Side-chain substitutions in a nanobody directed at a bacterial RidA family protein

The surface that the nanobody covered on its target, a bacterial RidA family protein, was formed by helices and adjoining loops, with charged side chains lying beside a hydrophobic patch. All structures and binding outcomes described here were computed by structure prediction, and none was measured experimentally.

Target sequence: MALSKKRKPARRKSARQEISVPGLNPPISHYTDAVRFGNLLFLSGLAPLDAKGRLVGGSDPAKQTLKIFRNMKRILDAAGVGFGDVLKVTVYLTHIADRPKINPVRQAFFGKSRPASTLVEVSNLVIPGMRVEIEAVVGLPD

Starting nanobody sequence: QVQLQESGGGLVQPGGSLRLSCAASGTTVSDVDMGWYRQAPGKERELVASIFTSGFRDYAESVEGRFTISRDNVKNTLYLQMNSLKPEDTAMYYCRDDYSMSWGQGTQVTVSS

Predicted structure:
């Protein structure tokens, strides 16, 4: 008989790690809060939601942005890093005119640190009333 | 080398006040983002208050309006003024330097009647 009864080879050790952070809203789709690969951490798009998934900040894009960065801080704390370790942010707005309203909030959290940045307008975001969503790539210490 | 030393904890009745201090060496408290965290037995460490190099201050919802984070650049010391204390504020309180990711050893706050 030529058929092999070989055991499946052990999976190679993966550098990829899915990260779920307590205190954030539960995932509303098929994603995790962040994925680590080597010394990089990729954050899922952050929405201005509390732990129960309720929109925070009403129609005020600055208050929504404040909540997004509070949510981001929880992920950064869990990873043992800070806003100074953020490499890239991508900001999605439903109204491009909101840019000057949210910029002071960005400066409040990032201070002297200036990550690479993309800011664009999109036609819609997933939760009714959302005006802002932000994703980030973060550098982890070796 | 950054070293952080918390003090000012203790036993206090509900509604009382305490001021925590975090003396820093090896870092300058105005040059880095800093925060106060707390951990109750059997719970994860949670953020209480942050002060950023921009001067912006941010608070956990559970303490907003009752706690104030501040720093004294001459004494190189971080403070947490805690007013209207509640039993749920009972925890070990830690300061943290977000740049070096250094922690203090903590100071116990116990709020009970």
């Amino acid at each position: 008989m030529a058929l092999s009864k070989k055991r499946k080879p052990a999976r190679r050790k993966s550098a990829r790690q899915e990260i779920s952070v307590p205190g954030l809203n539960p995932p509303i789709s098929h994603y995790t809060d962040a994925v680590r690969f080597g010394n990089l951490l990729f954050l899922s798009g952050l929405a201005p939601l509390d732990a129960k998934g309720r929109l925070v900040g009403g129609s005020d894009p600055a208050k929504q942005t404040l909540k997004i960065f509070r949510n981001m801080k929880r992920i950064l704390d869990a990873a043992g890093v800070g806003f100074g370790d953020v490499l890239k942010v991508t900001v999605y707005l439903t109204h491009i005119a909101d840019r000057p309203k949210i910029n002071p909030v960005r400066q409040a959290f990032f201070g002297k640190s200036r990550p690479a940045s993309t800011l664009v307008e999109v036609s819609n975001l997933v939760i009714p009333g959302m005006r802002v969503e932000i994703e980030a790539v973060v550098g982890l210490p070796d | 080398q950054v070293q952080l030393q918390e003090s000012g904890g203790g036993l206090v009745q509900p509604g009382g006040s305490l001021r925590l201090s975090c003396a820093a060496s090896g870092t300058t408290v105005s040059d880095v983002d800093m925060g106060w965290y707390r951990q109750a037995p059997g719970k994860e460490r949670e953020l209480v208050a942050s002060i950023f190099t921009s001067g912006f201050r941010d608070y956990a919802e559970s303490v907003e309006g009752r706690f104030t984070i501040s720093r004294d650049n001459v004494k190189n010391t971080l403070y947490l003024q805690m007013n209207s204390l509640k039993p749920e504020d009972t925890a070990m309180y830690y300061c943290r330097d977000d740049y070096s990711m250094s922690w203090g050893q903590g100071t116990q706050v116990t709020v009970s009647s």

Residues are numbered sequentially along each chain, without an antibody numbering scheme. The nanobody's CDR2 loop covered the target's helical residues Leu66, Arg70, Phe83, Ala108 and Phe109. CDR3 reached Lys73 and Asp77 and the loop residues Gly80 and Val81. From the framework, Tyr37 hydrogen-bonded to target Lys73 and Asp77, while Leu47 rested against Lys73. Each trial altered the working design, meaning the best nanobody so far, and was compared with it.

In the first trial, the p.Ser54Ile variant showed greatly reduced predicted binding. Ser54, in CDR2, had packed against target Ala108 and hydrogen-bonded to its backbone. With isoleucine, the nanobody could not be placed reliably on the target. A branched hydrocarbon has no hydroxyl to offer a backbone, which may explain the loss.

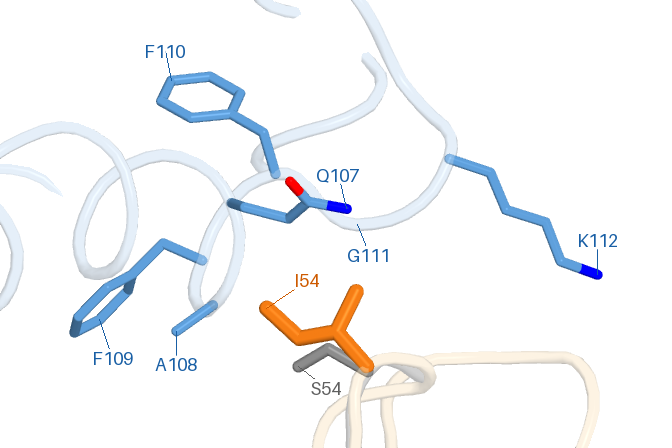
The p.Ser54Ile variant overlaid on the earlier pose near target Ala108, with the old side chain gray, the new one orange and target residues blue. Each close-up shows one of several predicted models, with close polar atoms joined by dashes; some don't hold up in repeat predictions, and the text doesn't count them.

The p.Phe52Gln mutant looked like a long step backward in predicted affinity. Phe52, also in CDR2, had lain against target Phe83 and Phe109, and the mutant gave no dependable pose. Flexible, polar glutamine was probably a poor replacement for a flat ring among aromatic neighbors.

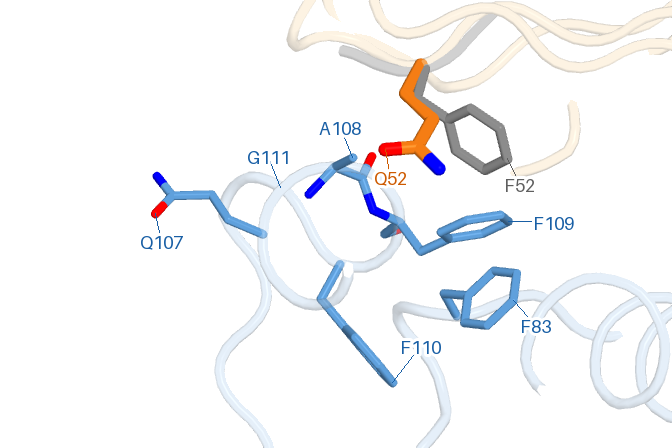
The p.Phe52Gln variant overlaid on the earlier pose beside target Phe83 and Phe109.

When p.Thr53Ala was modeled, the complex was strongly destabilized. This CDR2 threonine had only grazed target Gly111 and Lys112, yet the alanine variant had no well-defined position. Such slight contacts did not explain the result; threonine may have helped to shape the loop.

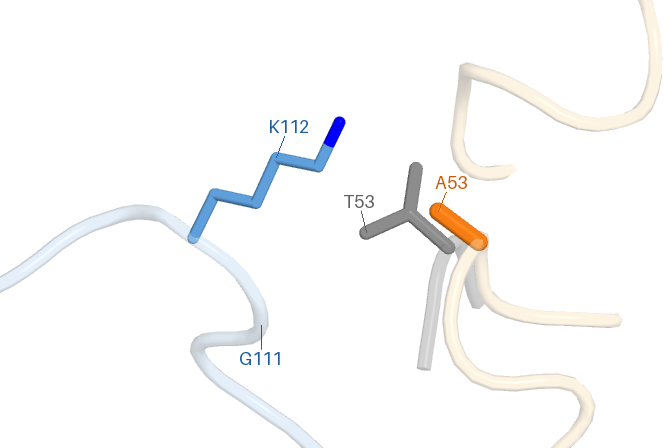
The p.Thr53Ala substitution near target Gly111 and Lys112.

The verdict on p.Asp58Tyr was a large predicted loss of affinity. Asp58, in CDR2, had packed against target Arg70 and formed a salt bridge with it. Tyrosine, bulky and neutral, could not preserve that charge pairing, a likely reason why no reliable complex emerged.

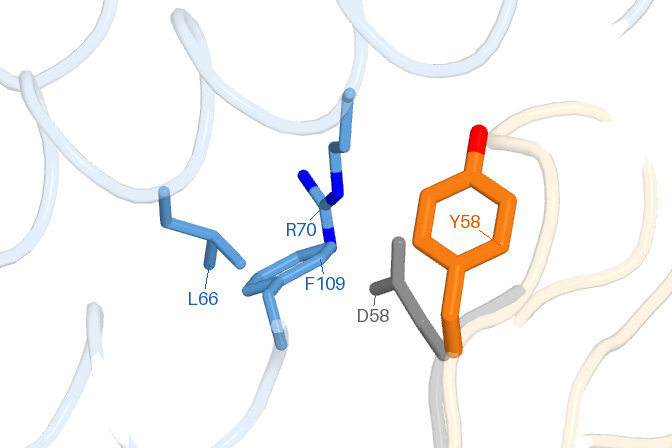
The p.Asp58Tyr variant overlaid on the earlier pose near target Arg70, Leu66 and Phe109.

The variant combining p.Thr53Ser and p.Ser54Glu showed far weaker predicted binding. The light touch on target Gly111 and Lys112 and the hydrogen bond to Ala108 gave way to an uncertain pose. Glutamate is longer than serine and cannot normally donate a hydrogen bond, but its effect could not be separated from that of the neighboring substitution.

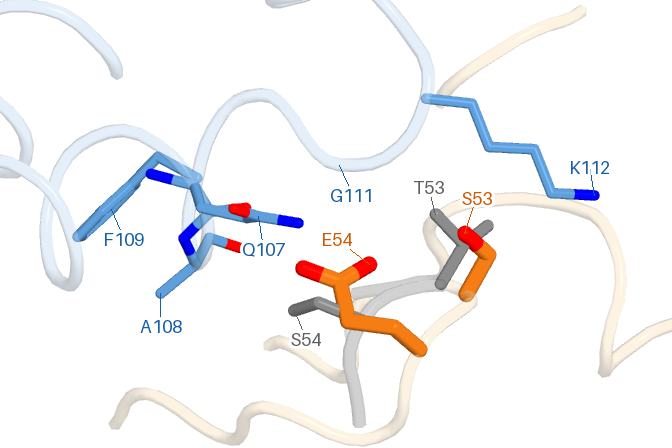
The p.Thr53Ser and p.Ser54Glu variant overlaid on the earlier pose near target Ala108, Gly111 and Lys112.

The double mutant p.Ser54Asn with p.Met101Phe looked like a major setback for predicted binding. Ser54 had bonded to target Ala108, and Met101, in CDR3, had rested on Gly80 and Val81. The mutant could not be docked with confidence. Either the larger amide or the rigid ring might have fitted poorly.

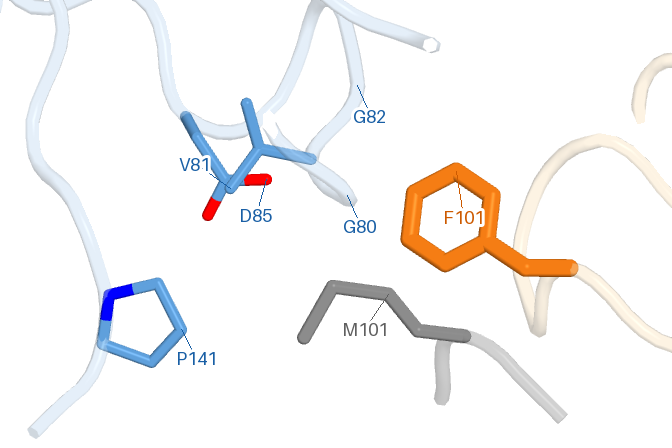
The p.Met101Phe substitution near target Gly80, Val81 and Gly82.

Modeling p.Phe56Ile gave a much less stable complex. Phe56, in CDR2, had spanned target Leu66, Ala108 and Phe109, whereas the isoleucine variant found no convincing pose. Both side chains are hydrophobic, so the patch appeared to need a particular shape as well as a nonpolar partner.

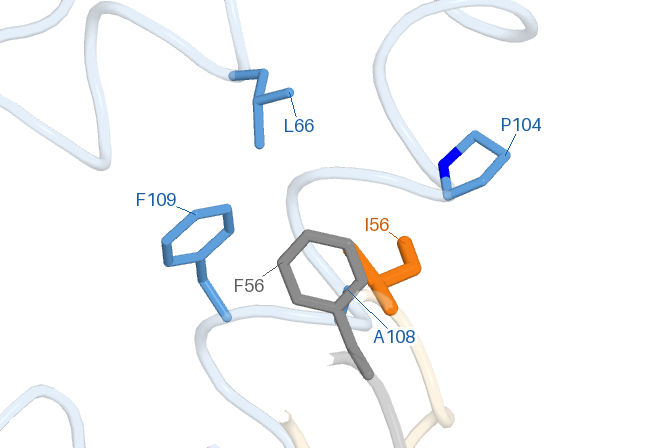
The p.Phe56Ile substitution near target Leu66, Ala108 and Phe109.

For p.Phe52Leu together with p.Ser54Asp, the prediction was a steep fall in affinity. The original residues had engaged target Phe83, Phe109 and Ala108; their replacements left the pose unresolved. Leucine removed an aromatic face and aspartate brought a charge close to the target's backbone, so either could have been responsible.

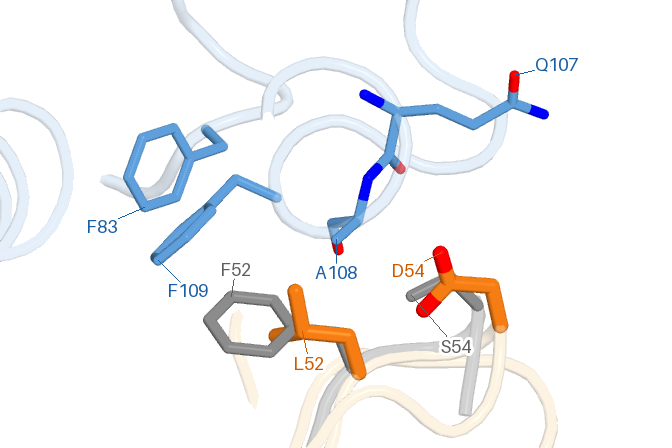
The p.Phe52Leu and p.Ser54Asp variant overlaid on the earlier pose near target Phe83, Ala108 and Phe109.

The p.Asp33Asn variant showed sharply reduced predicted binding. Asp33, in CDR1, had merely brushed target Phe109, but asparagine, nearly identical in size and lacking the charge, yielded no trustworthy pose. The contacts offered no explanation. The starting sequence was still the working design.

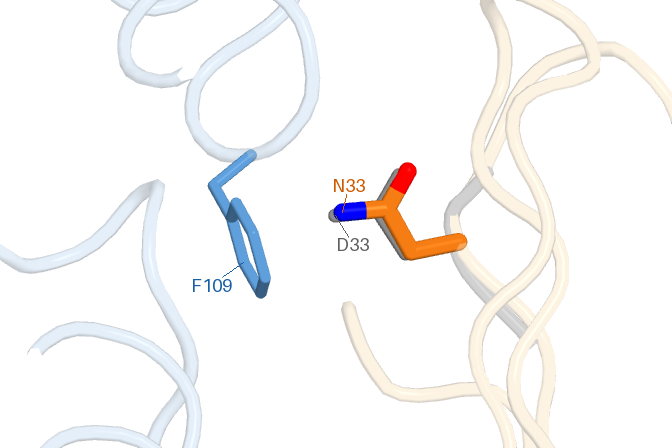
The p.Asp33Asn variant overlaid on the earlier pose beside target Phe109.

The mutant carrying p.Thr28Ile and p.Tyr99Ser looked like an improvement in predicted binding. Neither position 28 in CDR1 nor position 99 in CDR3 touched the target consistently, before or after, and nanobody Tyr37 actually lost its hydrogen bond to target Asp77. The contacts therefore did not account for the gain, and neither substitution could be credited alone. Both entered the working design.

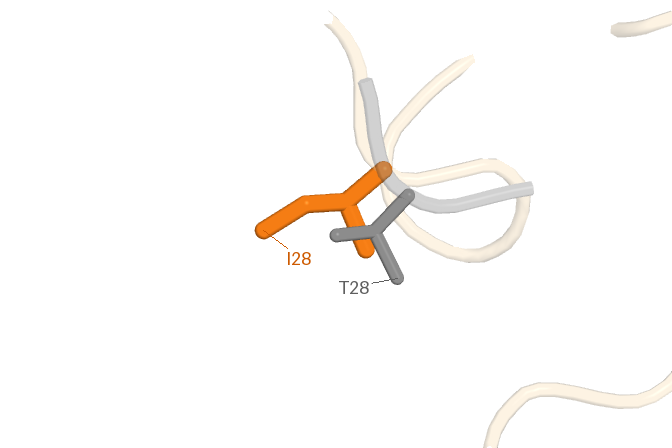
The p.Thr28Ile substitution, with no target residue close enough to be drawn.

When p.Ser54Lys was modeled on this new background, the complex was severely destabilized. Where serine had bonded to the backbone of target Ala108, lysine gave no reliable arrangement. Lysine can donate hydrogen bonds, but its amine lies at the end of a long chain, probably too far out to stand in for serine's hydroxyl.

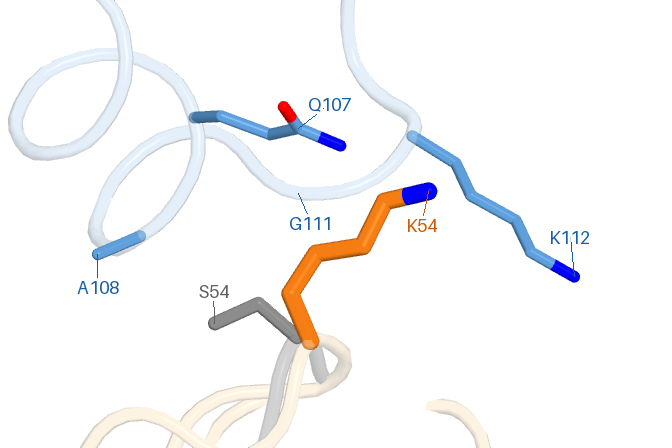
The p.Ser54Lys variant overlaid on the earlier pose near target Ala108, Gly111 and Lys112.

The assessment of p.Phe56Trp was a heavy loss of predicted affinity. Phenylalanine's contacts with target Leu66, Ala108 and Phe109 were replaced by an ill-defined pose, although tryptophan is also aromatic. Together with the isoleucine result, this suggested a site suited to the dimensions of a single flat ring.

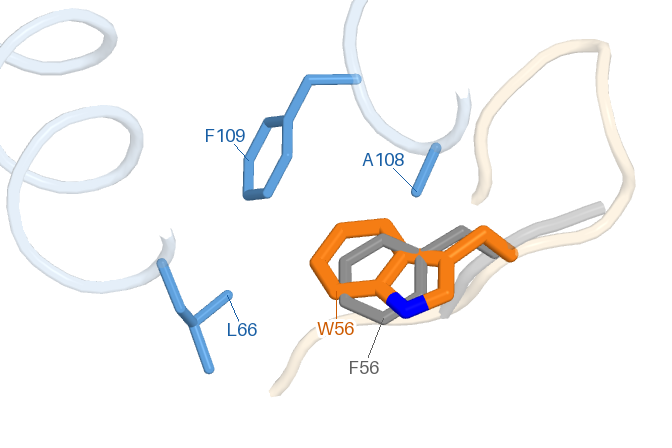
The p.Phe56Trp variant overlaid on the earlier pose near target Leu66, Ala108 and Phe109.

The variant with p.Phe52Trp and p.Met101Gln showed much poorer predicted binding. Phe52 had met target Phe83 and Phe109, and Met101 had covered Gly80 and Val81, but the variant could not be positioned reliably. The larger ring may have crowded one site, or the polar amide may have weakened packing at the other.

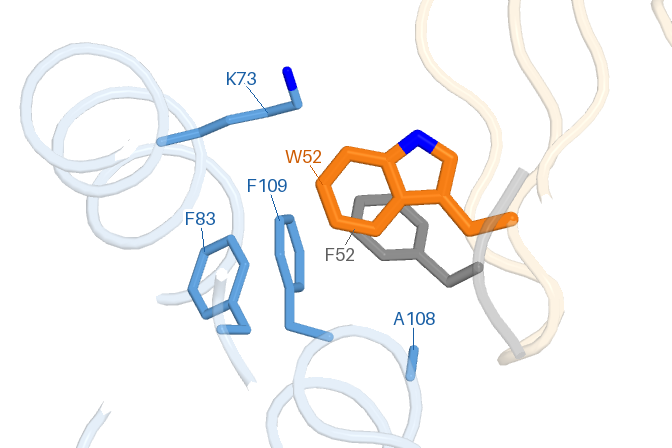
The p.Phe52Trp substitution near target Phe83 and Phe109.

The p.Ser54Leu mutant looked far worse in predicted binding. Leucine packed against target Gly111, while the packing and backbone hydrogen bond that serine had made with Ala108 disappeared. The new nonpolar contact was apparently a poor exchange for a short, directional polar one.

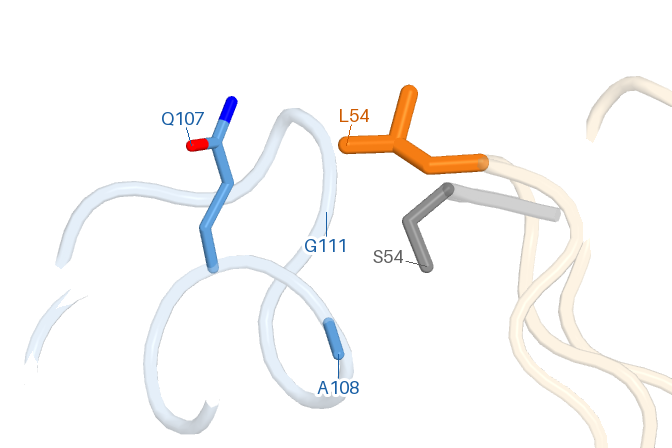
The p.Ser54Leu substitution near target Gln107, Ala108 and Gly111.

With p.Arg96Ser, the modeled complex was greatly destabilized. Arg96, in CDR3, had formed a salt bridge with target Asp77 while lying near the like charge of Lys73. Short, neutral serine left no dependable pose, suggesting that the attraction to Asp77 had been worth more than any relief from repulsion.

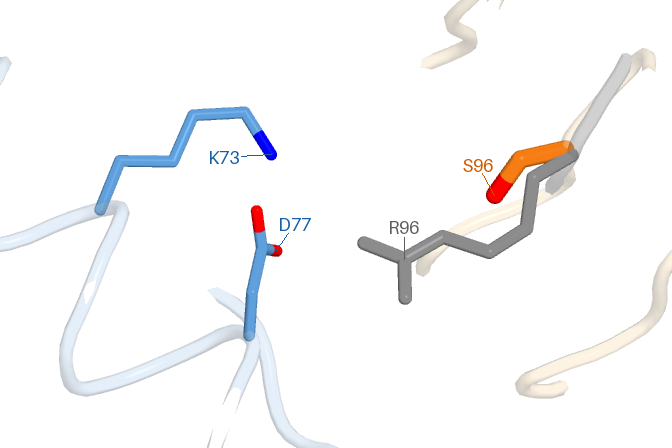
The p.Arg96Ser variant overlaid on the earlier pose near target Lys73 and Asp77.

The verdict on p.Arg96Lys was a predicted gain in affinity. Like arginine, lysine bridged to target Asp77 and lay near Lys73. In addition, nanobody Tyr37 regained its hydrogen bond to Asp77 and packed against it, although nanobody Asp98, the salt-bridge partner of Lys73, now sat close to the like charge of Asp77. The slimmer cation may have given Tyr37 room while preserving the ion pair. The substitution joined the working design.

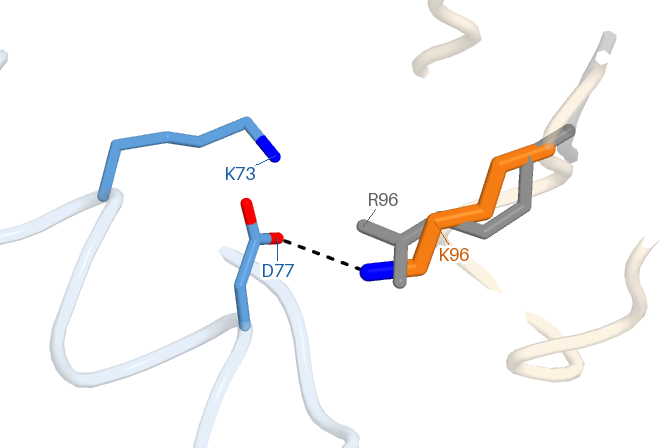
The p.Arg96Lys substitution near target Lys73 and Asp77.

The p.Ser54Ala variant showed a large drop in predicted binding. Alanine is essentially serine without its hydroxyl, yet the contact with target Ala108 gave way to an unreliable pose. Because crowding could hardly be blamed, this was the clearest indication that the hydroxyl and its backbone hydrogen bond mattered.

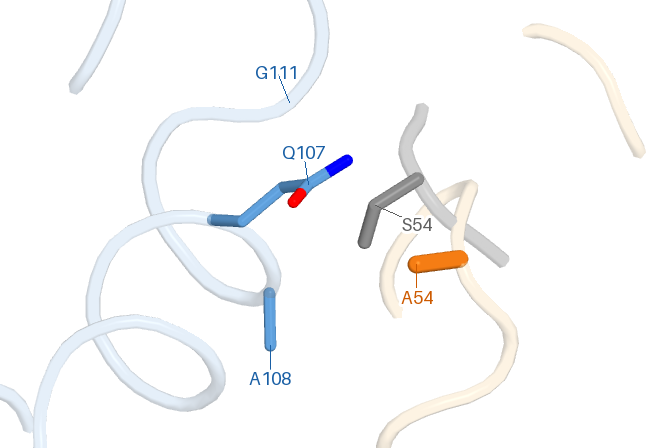
The p.Ser54Ala substitution near target Gln107, Ala108 and Gly111.

The p.Phe52Tyr mutant looked like a step forward in predicted affinity. Tyrosine kept phenylalanine's packing against target Phe83 and Phe109, and elsewhere Asp31, in CDR1, gained a salt bridge with target Lys112. Retaining the six-membered ring probably preserved the aromatic fit. The added hydroxyl had no identified partner on the target, so its benefit may have been indirect. This substitution was carried forward.

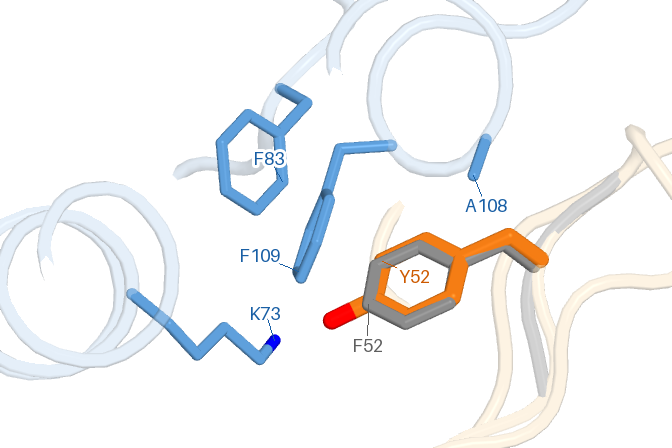
The p.Phe52Tyr substitution near target Phe83, Phe109, Lys73 and Ala108.

The best design overall thus carried p.Thr28Ile, p.Phe52Tyr, p.Arg96Lys and p.Tyr99Ser. Its predicted binding was far better than that of the starting nanobody, and its interface was modeled with confidence.

Final nanobody sequence: QVQLQESGGGLVQPGGSLRLSCAASGTIVSDVDMGWYRQAPGKERELVASIYTSGFRDYAESVEGRFTISRDNVKNTLYLQMNSLKPEDTAMYYCKDDSSMSWGQGTQVTVSS

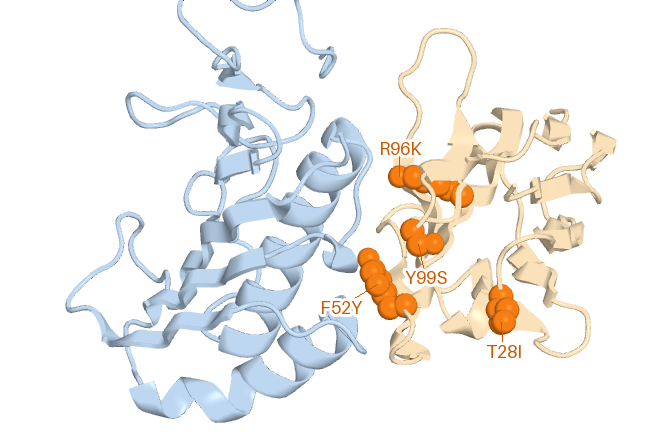
The whole final complex, with the target pale blue, the nanobody pale orange and side chains that differ from the start shown as orange spheres.

On the target's hydrophobic patch, the predictions favored single aromatic rings: tyrosine at nanobody position 52, ahead of phenylalanine, against Phe83 and Phe109, and phenylalanine at position 56 against Leu66, Ala108 and Phe109. Between them they favored serine at position 54, bonded to the backbone of Ala108. Every variant that replaced this serine fared far worse.

On the charged surface, the predictions favored complementary partners: aspartate at nanobody position 58 for target Arg70, and lysine, ahead of arginine, at position 96 for target Asp77. The final model also paired nanobody Asp98 with Lys73 and Asp31 with Lys112, and retained the framework contacts of Tyr37 and Leu47, although none of these four was varied. Met101, which finally rested on target Gly80, was changed only alongside other residues, so its requirements remained uncertain.

The predictions argued against removing the charge at position 58 or 96, exchanging the ring at 52 for a polar chain, or placing a branched chain or a larger ring at 56. They also favored keeping Asp33 and Thr53, where even modest substitutions were costly despite very little contact with the target.